Researcher: The target is a DinB family protein from Chloroflexia, possibly just one domain of it. The site is mostly helical, with some loop residues, and the binder is a nanobody. Both chains are numbered sequentially, without an antibody scheme.

Target: MLRRSQCSPATSGSPHPQRRRKPMTQSEIAPVLDLLAAFPAVLRDLTRPLDDTTLRFKPEGEWSVIENVGHLIDIEGIWTGRFQQMLAAEQPTLQRFDVDELVRQRSYQQKQLSGLLGTFSEAREQTIEFLRGLKPLHLERTGVHPTYGIITLSQAIGIMSKHDYLHHDQIEKTVAQAKEK

Starting nanobody: QVQLVESGGGLVQAGGSLRLSCAASERTFSNYPMGWFRQAPGKEREFVAAIYGNNGITDYADSVKGRFTISRDNNKNTISLQMNSLKPEDTAVYYCAAKVIYLDDSEITREYHWGQGTQVTVSS

The two are predicted to dock like this:
């Protein structure tokens, strides 16, 4: 069953360039880095007011709010690993991950929101510190993404930002569904 | 410049377990791949396990897959290697390694930095 909250790269049939795109400069990625840096506070404000029933409400075939938060932690670790791979080797293959299996293994439904938000915020802070130090040479490093094909490190930063707000929207929908019950 | 210190080695019977730890002297270890290599007497140093990022991506030699688990604690600047179901052929000096990436405007330089090693001996 395909999950609408799945963090896999876009599944649309939209044309995507087959060849490598030009890397972005630091000034071109700075607004995206600002969005990434701000997102932990956005996520906290979205989820902190929710009661435990809403946090753990699990729509059929979907993740709960707290599972979405846990998934964001999983993806942060995956992307930081991928950045290191892109810097360490020439155009590495970026492994596809079974994100549903990760969420199951980590048992996020049984964890506390405050701990997960703290873990995510700390990880994102470290990620931003690392990314802000990168130069154009580093931002043009490539990897082979399982869905998008060849991407640059700068393009990966954009993918992370879109992914944040995909899950923001999914959480809002899940909260609305929980309140309808 | 970067100092890596291993601990946790020792003598263990076949089928037993050991946990190796590696402490790094600098916080920047969260920014590069780290791992474990081993060298048995008379043999070349061989790859055992690597970890990339905040415990996001791991890699293992086929000979240890399923028995060894690498983990990383960036707050403590450490990596660990949990070694289960040990066999006599796991006997070796185990080295912690960092693939240090120097981020320069004009080039990317990559160097392995090594710890001193810790002996693991598995008796039959």
């Amino acid at each position: 069953m395909l999950r609408r909250s799945q963090c896999s790269p876009a599944t649309s049939g939209s044309p995507h360039p087959q060849r490598r795109r030009k890397p972005m400069t630091q000034s071109e990625i700075a607004p995206v880095l600002d969005l990434l840096a701000a997102f932990p506070a956005v996520l906290r404000d979205l989820t902190r007011p929710l009661d435990d029933t809403t946090l753990r409400f699990k729509p059929e075939g979907e993740w709960s709010v707290i599972e979405n938060v846990g998934h964001l932690i999983d993806i942060e670790g995956i992307w930081t690993g991928r950045f290191q791979q892109m810097l360490a080797a020439e155009q590495p293959t970026l492994q596809r991950f079974d994100v549903d299996e990760l969420v199951r293994q980590r048992s996020y439904q049984q964890k506390q929101l405050s701990g997960l938000l703290g873990t995510f915020s700390e990880a994102r802070e470290q990620t931003i510190e690392f990314l802000r130090g990168l130069k154009p040479l580093h931002l043009e490093r490539t990897g082979v993404h399982p869905t998008y094909g060849i991407i640059t490190l700068s393009q990966a930063i954009g993918i992370m930002s879109k992914h944040d707000y995909l899950h923001h929207d999914q959480i809002e929908k899940t909260v609305a569904q929980a309140k309808e019950k | 410049q970067v100092q890596l210190v291993e601990s946790g080695g020792g003598l263990v019977q076949a089928g037993g377990s050991l946990r190796l730890s590696c402490a790094a002297s600098e916080r920047t270890f969260s920014n590069y791949p780290m791992g474990w290599f081993r060298q048995a007497p008379g043999k070349e140093r061989e790859f055992v396990a690597a970890i990339y990022g905040n415990n996001g991506i791991t890699d293992y030699a086929d000979s240890v897959k399923g028995r060894f688990t690498i983990s990383r604690d960036n707050n403590k600047n450490t990596i660990s290697l949990q070694m289960n179901s040990l066999k006599p052929e796991d006997t070796a000096v185990y080295y912690c390694a960092a693939k240090v990436i120097y981020l320069d405007d004009s080039e990317i330089t990559r160097e392995y930095h090594w710890g001193q090693g810790t002996q693991v001996t598995v008796s039959s």

Modeller: Every structure and outcome here is a computed prediction, not a measurement.

Researcher: Any binding penalty from Y32F+I57V? Tyr32 in CDR1 grazes the target's Gln84, while Ile57 in CDR2 rests on its Gly81, Arg82, Gln85 and Phe97.

Modeller: None; it's a predicted bonus, and this variant becomes the template. Phe32 still only grazes Gln84. Val57 keeps Gly81 and Phe97 but trades Arg82 and Gln85 for the target's Ile78. The smaller side chain may seat CDR2 better, though the mutations arrive together.

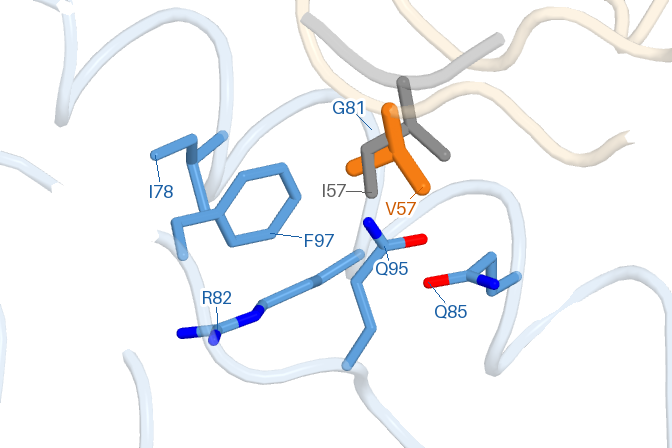
I57V near target Ile78, Gly81 and Phe97, with the old side chain gray, the new one orange and target residues blue. Here and below, any dashes link polar atoms that lie close in one sampled model; the text follows the consensus of the predictions, so the two can differ.

Researcher: How does D104L+R110Y look? In CDR3, Asp104's backbone hydrogen-bonds to the target's His138, and Arg110 bonds to the backbone of target Leu87 and Ala88.

Modeller: Poor; predicted binding deteriorates sharply, with no reliable pose. Arg110 may be worth keeping despite the like charge of target Arg141 nearby, but Leu104 could also be responsible.

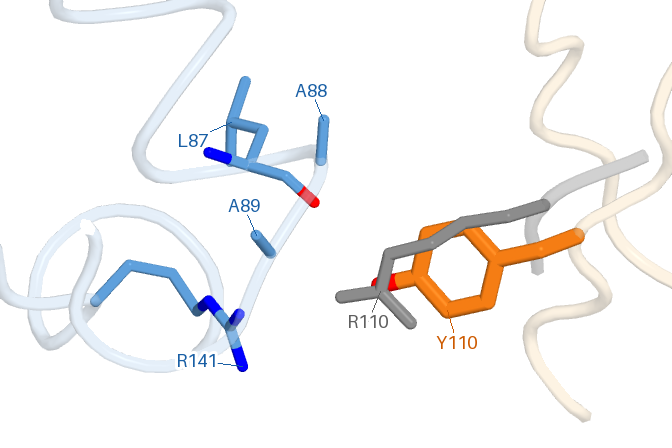
R110Y laid onto the earlier pose, near target Leu87, Ala88 and Arg141.

Researcher: What happens if we go with P33K? Pro33 in CDR1 lies against the target's Gln84.

Modeller: Modelled binding gets much weaker, and the placement becomes uncertain. A long, charged lysine probably fits badly where a compact ring stiffens the loop.

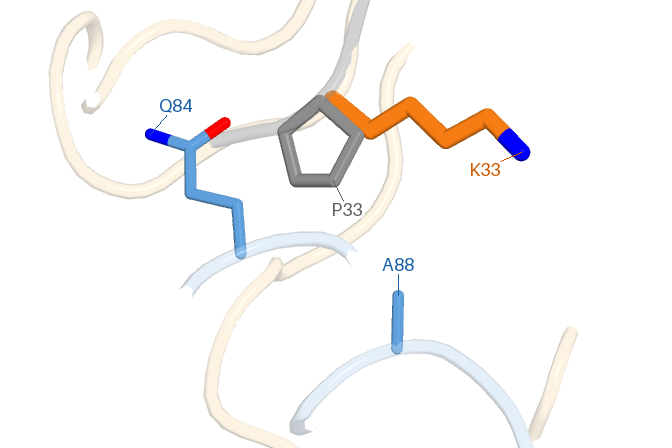
P33K laid onto the earlier pose, near target Gln84 and Ala88.

Researcher: Any penalty from D104T alone, at the residue whose backbone bonds to target His138?

Modeller: None predicted, and no bonus either, so the template stays. Threonine makes the same backbone bond, suggesting the acidic side chain is dispensable.

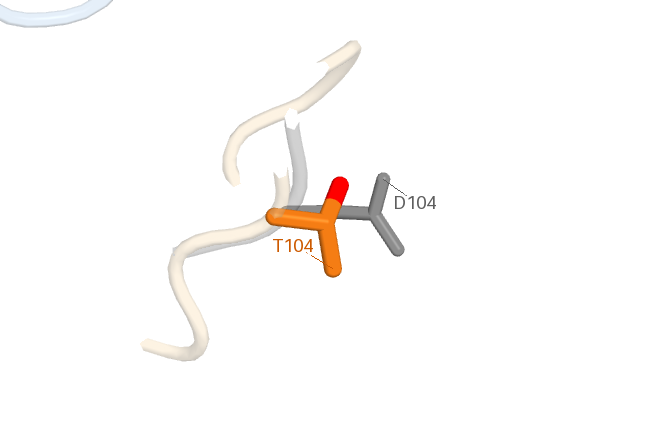
D104T, with no target residue close enough to draw.

Researcher: How does G56I look? Gly56 in CDR2 just brushes the target's Gly77.

Modeller: Promising: predicted binding improves greatly, and this is the new template. Ile56 packs against target Asp74, Gly77, Ile78, Phe97 and Arg106, and the binder's Val57 now reaches Gln85. Isoleucine likely covers a partly hydrophobic patch that glycine leaves open.

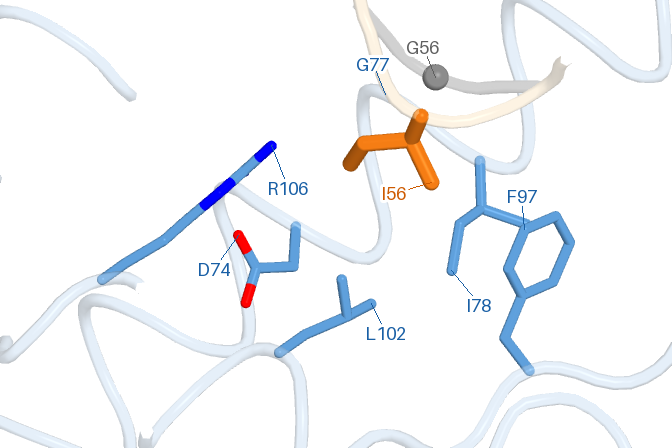
G56I among target Asp74, Gly77, Ile78, Phe97 and Arg106.

Researcher: What happens with D104T+S106T? Asp104 has its backbone bond to target His138, and Ser106, also in CDR3, skims target Leu137.

Modeller: Predicted binding improves, and both mutations carry forward. The contacts stay the same, so they don't explain it. D104T alone is neutral on the earlier template, which points to Thr106 without isolating it.

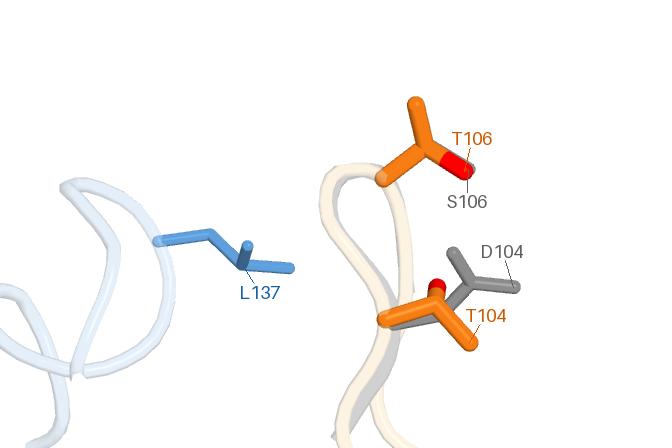
D104T+S106T, with target Leu137.

Researcher: Any penalty from I101P+T104Q? Ile101 in CDR3 sits on target Leu87 and Ala88, and Thr104's backbone bonds to target His138.

Modeller: Yes, a large predicted penalty, with no dependable pose. Proline could distort the loop and give up hydrophobic packing, though glutamine's share is unknown.

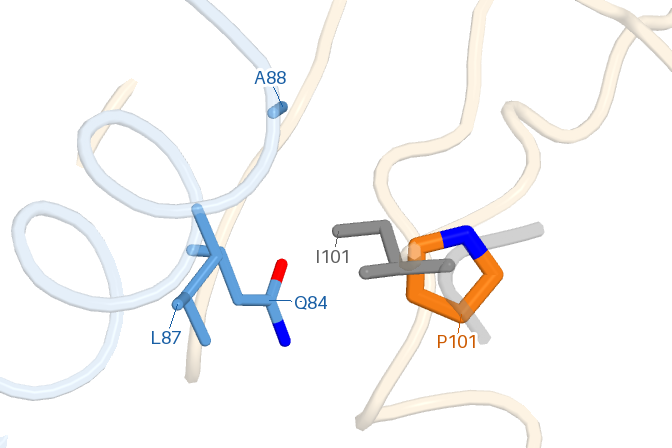
I101P laid onto the earlier pose, near target Gln84, Leu87 and Ala88.

Researcher: How does the reversion F32Y look? Phe32 has only glancing contact with target Gln84.

Modeller: Unremarkable, with predicted binding about unchanged, so Phe32 stays. Tyrosine is equally peripheral, which suggests that I57V supplies the first variant's gain.

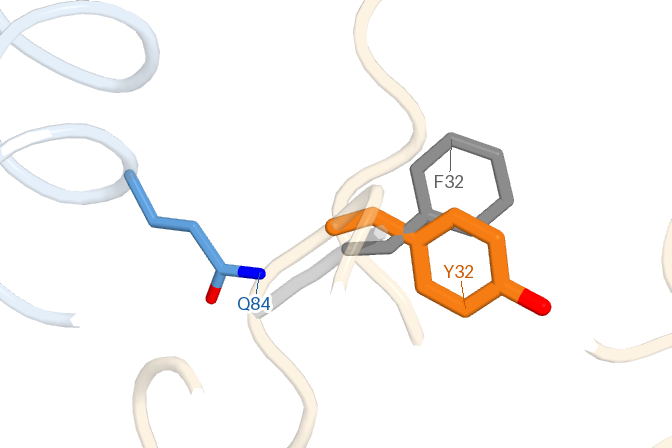
F32Y beside target Gln84.

Researcher: What happens with I56T+L103F? Ile56 covers the target patch around Ile78 and Phe97, and Leu103 in CDR3 contacts target Leu87 and His138.

Modeller: Modelled binding gets much weaker. Thr56 keeps Ile78 and Phe97 and hydrogen-bonds to target Arg106, but loses Asp74 and Gly77. Phe103 keeps leucine's partners, yet the binder's Thr104 loses its His138 bond and its Asn54 leaves Gly77. Thinner packing at 56, extra bulk at 103, or both may be responsible.

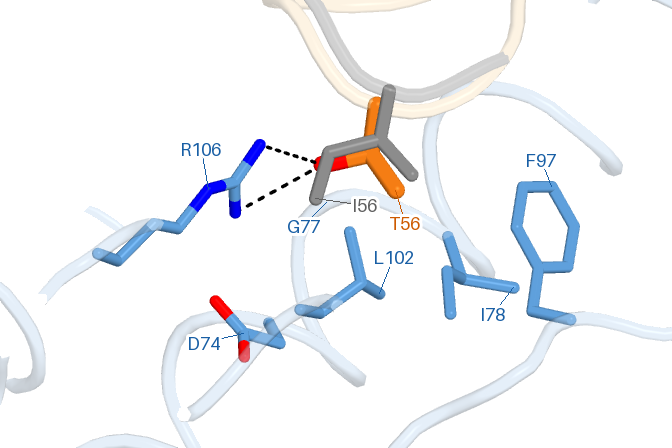
I56T near target Asp74, Gly77, Ile78, Phe97 and Arg106.

Researcher: Any penalty from Y52R? Tyr52 in CDR2 lies across target Gly81, Gln84 and Gln85.

Modeller: Yes, a heavy predicted penalty, and no trustworthy pose. Glycine leaves room on the helix for a flat ring, and a flexible, charged arginine probably fills it poorly.

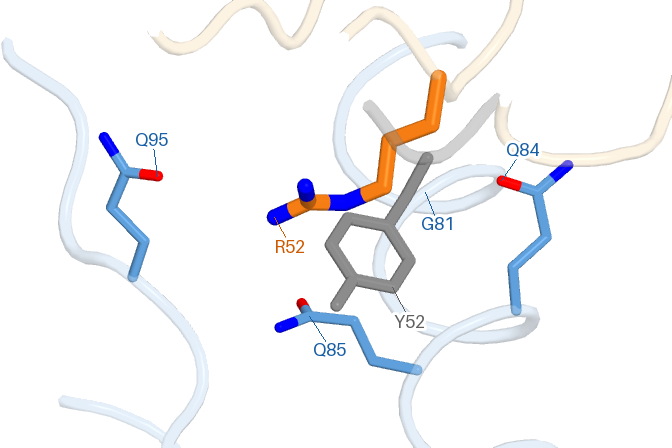
Y52R laid onto the earlier pose, near target Gly81, Gln84 and Gln85.

Researcher: How does T58D look? Thr58 in CDR2 hardly reaches the target's Gln95.

Modeller: Poor; predicted binding deteriorates badly and the pose is unresolved. So faint a contact doesn't explain that. Threonine may support the strand that positions CDR2, a job aspartate suits less well.

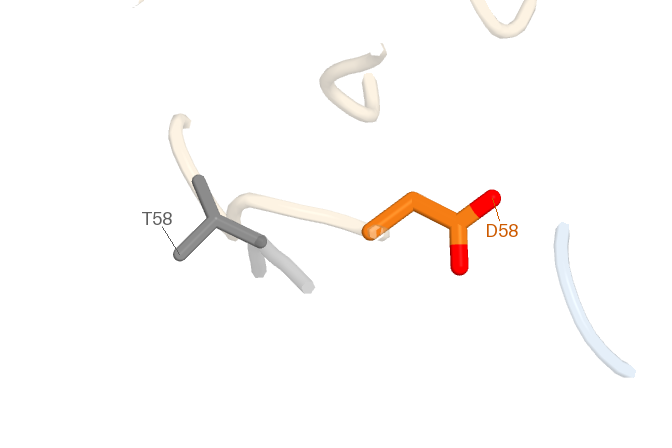
T58D, with no target residue near enough to show.

Researcher: What happens with K99L+Y102R+E107S, all in CDR3? Lys99 packs on target Ala88 and bonds to its backbone, Tyr102 has no lasting contact, and Glu107 grazes target Leu137 and His138.

Modeller: Predicted binding improves, making this the template. Leu99 keeps the packing without the bond, Arg102 stays unengaged, and Ser107's backbone bonds to His138. The binder's Asp105 gains target Lys135, its Asn31 replaces Ser30 in bonding to Gln84, and its Ile56 loses Gly77. CDR3 may settle better, but no single mutation can take the credit.

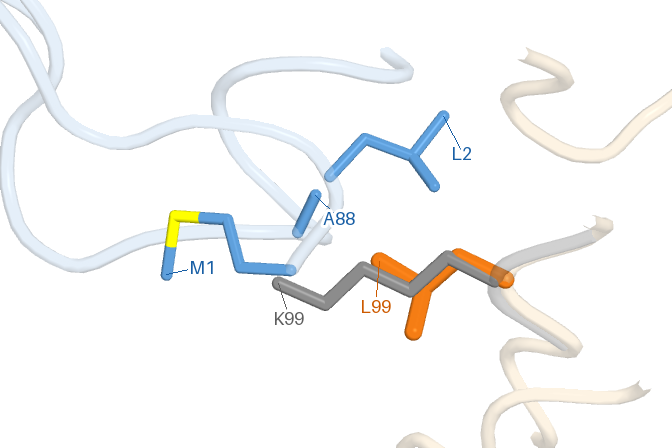
K99L with target Met1, Leu2 and Ala88.

Researcher: Any penalty from Y112I? Tyr112 in CDR3 has no consistent target contact.

Modeller: None predicted, and no bonus, so the template stands. Isoleucine is just as uninvolved.

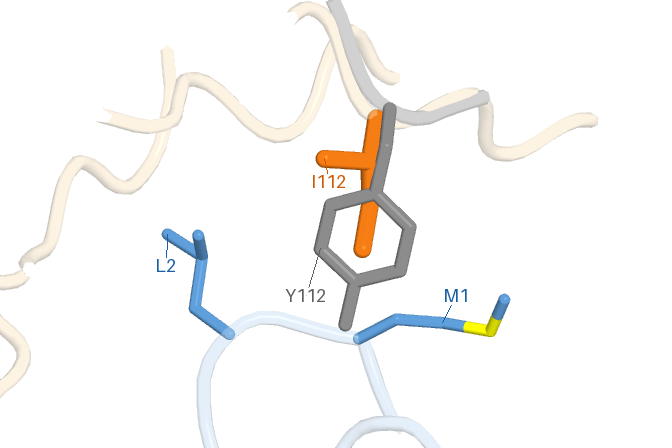
Y112I with target Met1 and Leu2.

Researcher: How does G53N+S107Y look? The backbone of Gly53 in CDR2 bonds to target Gln84, and that of Ser107 to target His138.

Modeller: Poor; predicted binding deteriorates. Asn53 keeps the Gln84 bond, adds packing and bonds to target Thr80, while the binder's Asn54 bonds to Gly77's backbone. Tyr107, however, loses its bond and only brushes Leu137 and His138. That loss may outweigh the additions, or asparagine may strain CDR2.

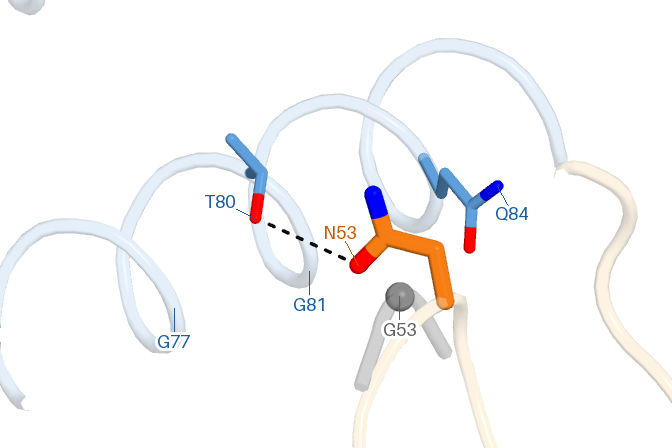
G53N near target Gly77, Thr80, Gly81 and Gln84.

Researcher: What happens with Y52K+I101Q+Y112L? Tyr52 covers target Gly81, Gln84 and Gln85, Ile101 meets target Leu87 and Ala88, and Tyr112 has no steady partner.

Modeller: Modelled binding gets far weaker, with no credible pose. Charged and polar side chains at packing positions 52 and 101 are the likely cause, though the effects can't be separated.

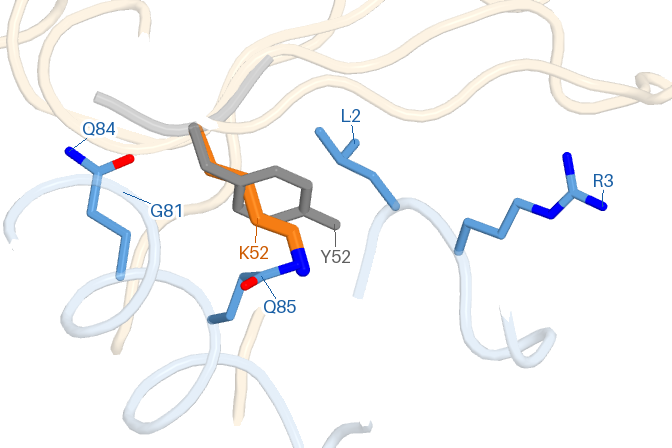
Y52K laid onto the earlier pose, near target Gly81, Gln84 and Gln85.

Researcher: Any penalty from S30G+Y112I? Ser30 in CDR1 now only skims target Gln84, and Tyr112 remains unengaged.

Modeller: None predicted, and no bonus, so neither is kept. Gly30's backbone bonds to Gln84 without evident benefit, and Ile112 again finds no partner.

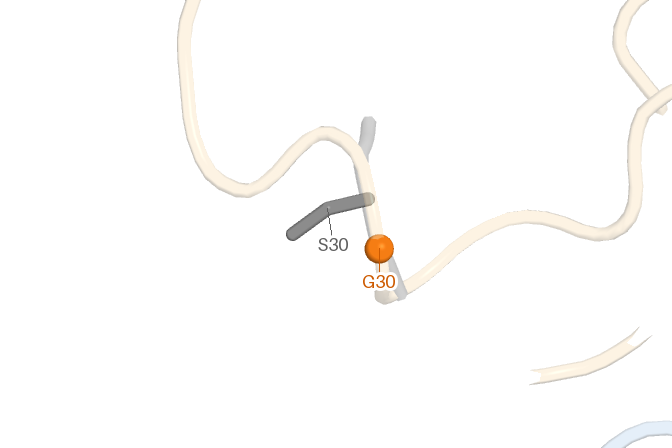
S30G, with no target residue close enough to draw.

Researcher: Which design comes out best?

Modeller: The one carrying Y32F+G56I+I57V+K99L+Y102R+D104T+S106T+E107S. Its predicted binding is far better than the start's, and its modelled interface is confident.

Final nanobody: QVQLVESGGGLVQAGGSLRLSCAASERTFSNFPMGWFRQAPGKEREFVAAIYGNNIVTDYADSVKGRFTISRDNNKNTISLQMNSLKPEDTAVYYCAALVIRLTDTSITREYHWGQGTQVTVSS

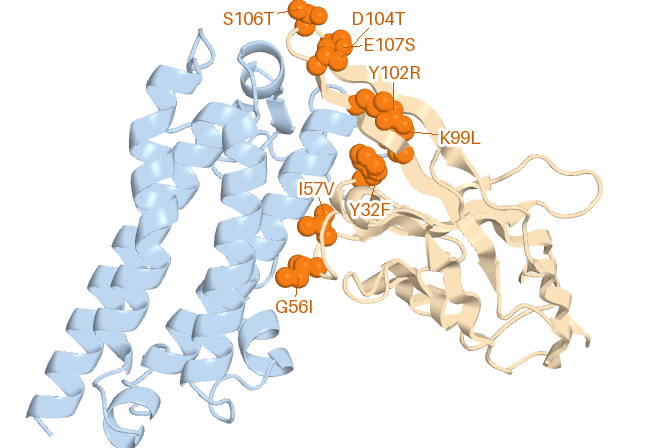
The final complex, with the target pale blue, the binder pale orange and side chains that differ from the start as orange spheres.

Researcher: So what does this target want from a binder?

Modeller: The predictions favor hydrophobic packing from CDR2: isoleucine at 56 and valine at 57 over target Ile78 and Phe97, and a tyrosine ring at 52 over Gly81. Compact Pro33 and the backbones of Asn31 and Gly53 hold target Gln84.

In CDR3, they favor aliphatic residues at 99, 101 and 103 against target Leu87 and Ala88, with Arg110 bonding to the backbone there. Small polar residues at 104 and 107 offer backbone bonds to target His138, beside the packing of the binder's Ile108. Binder positions 30, 32 and 112 tolerate the substitutions tried.

They argue against long, positive side chains at binder positions 33 and 52, and aspartate at 58. From combined mutations, they more tentatively discourage proline or glutamine at 101, threonine at 56, and aromatic rings at 103, 107 and 110. Extra hydrogen bonds alone don't guarantee better predicted binding.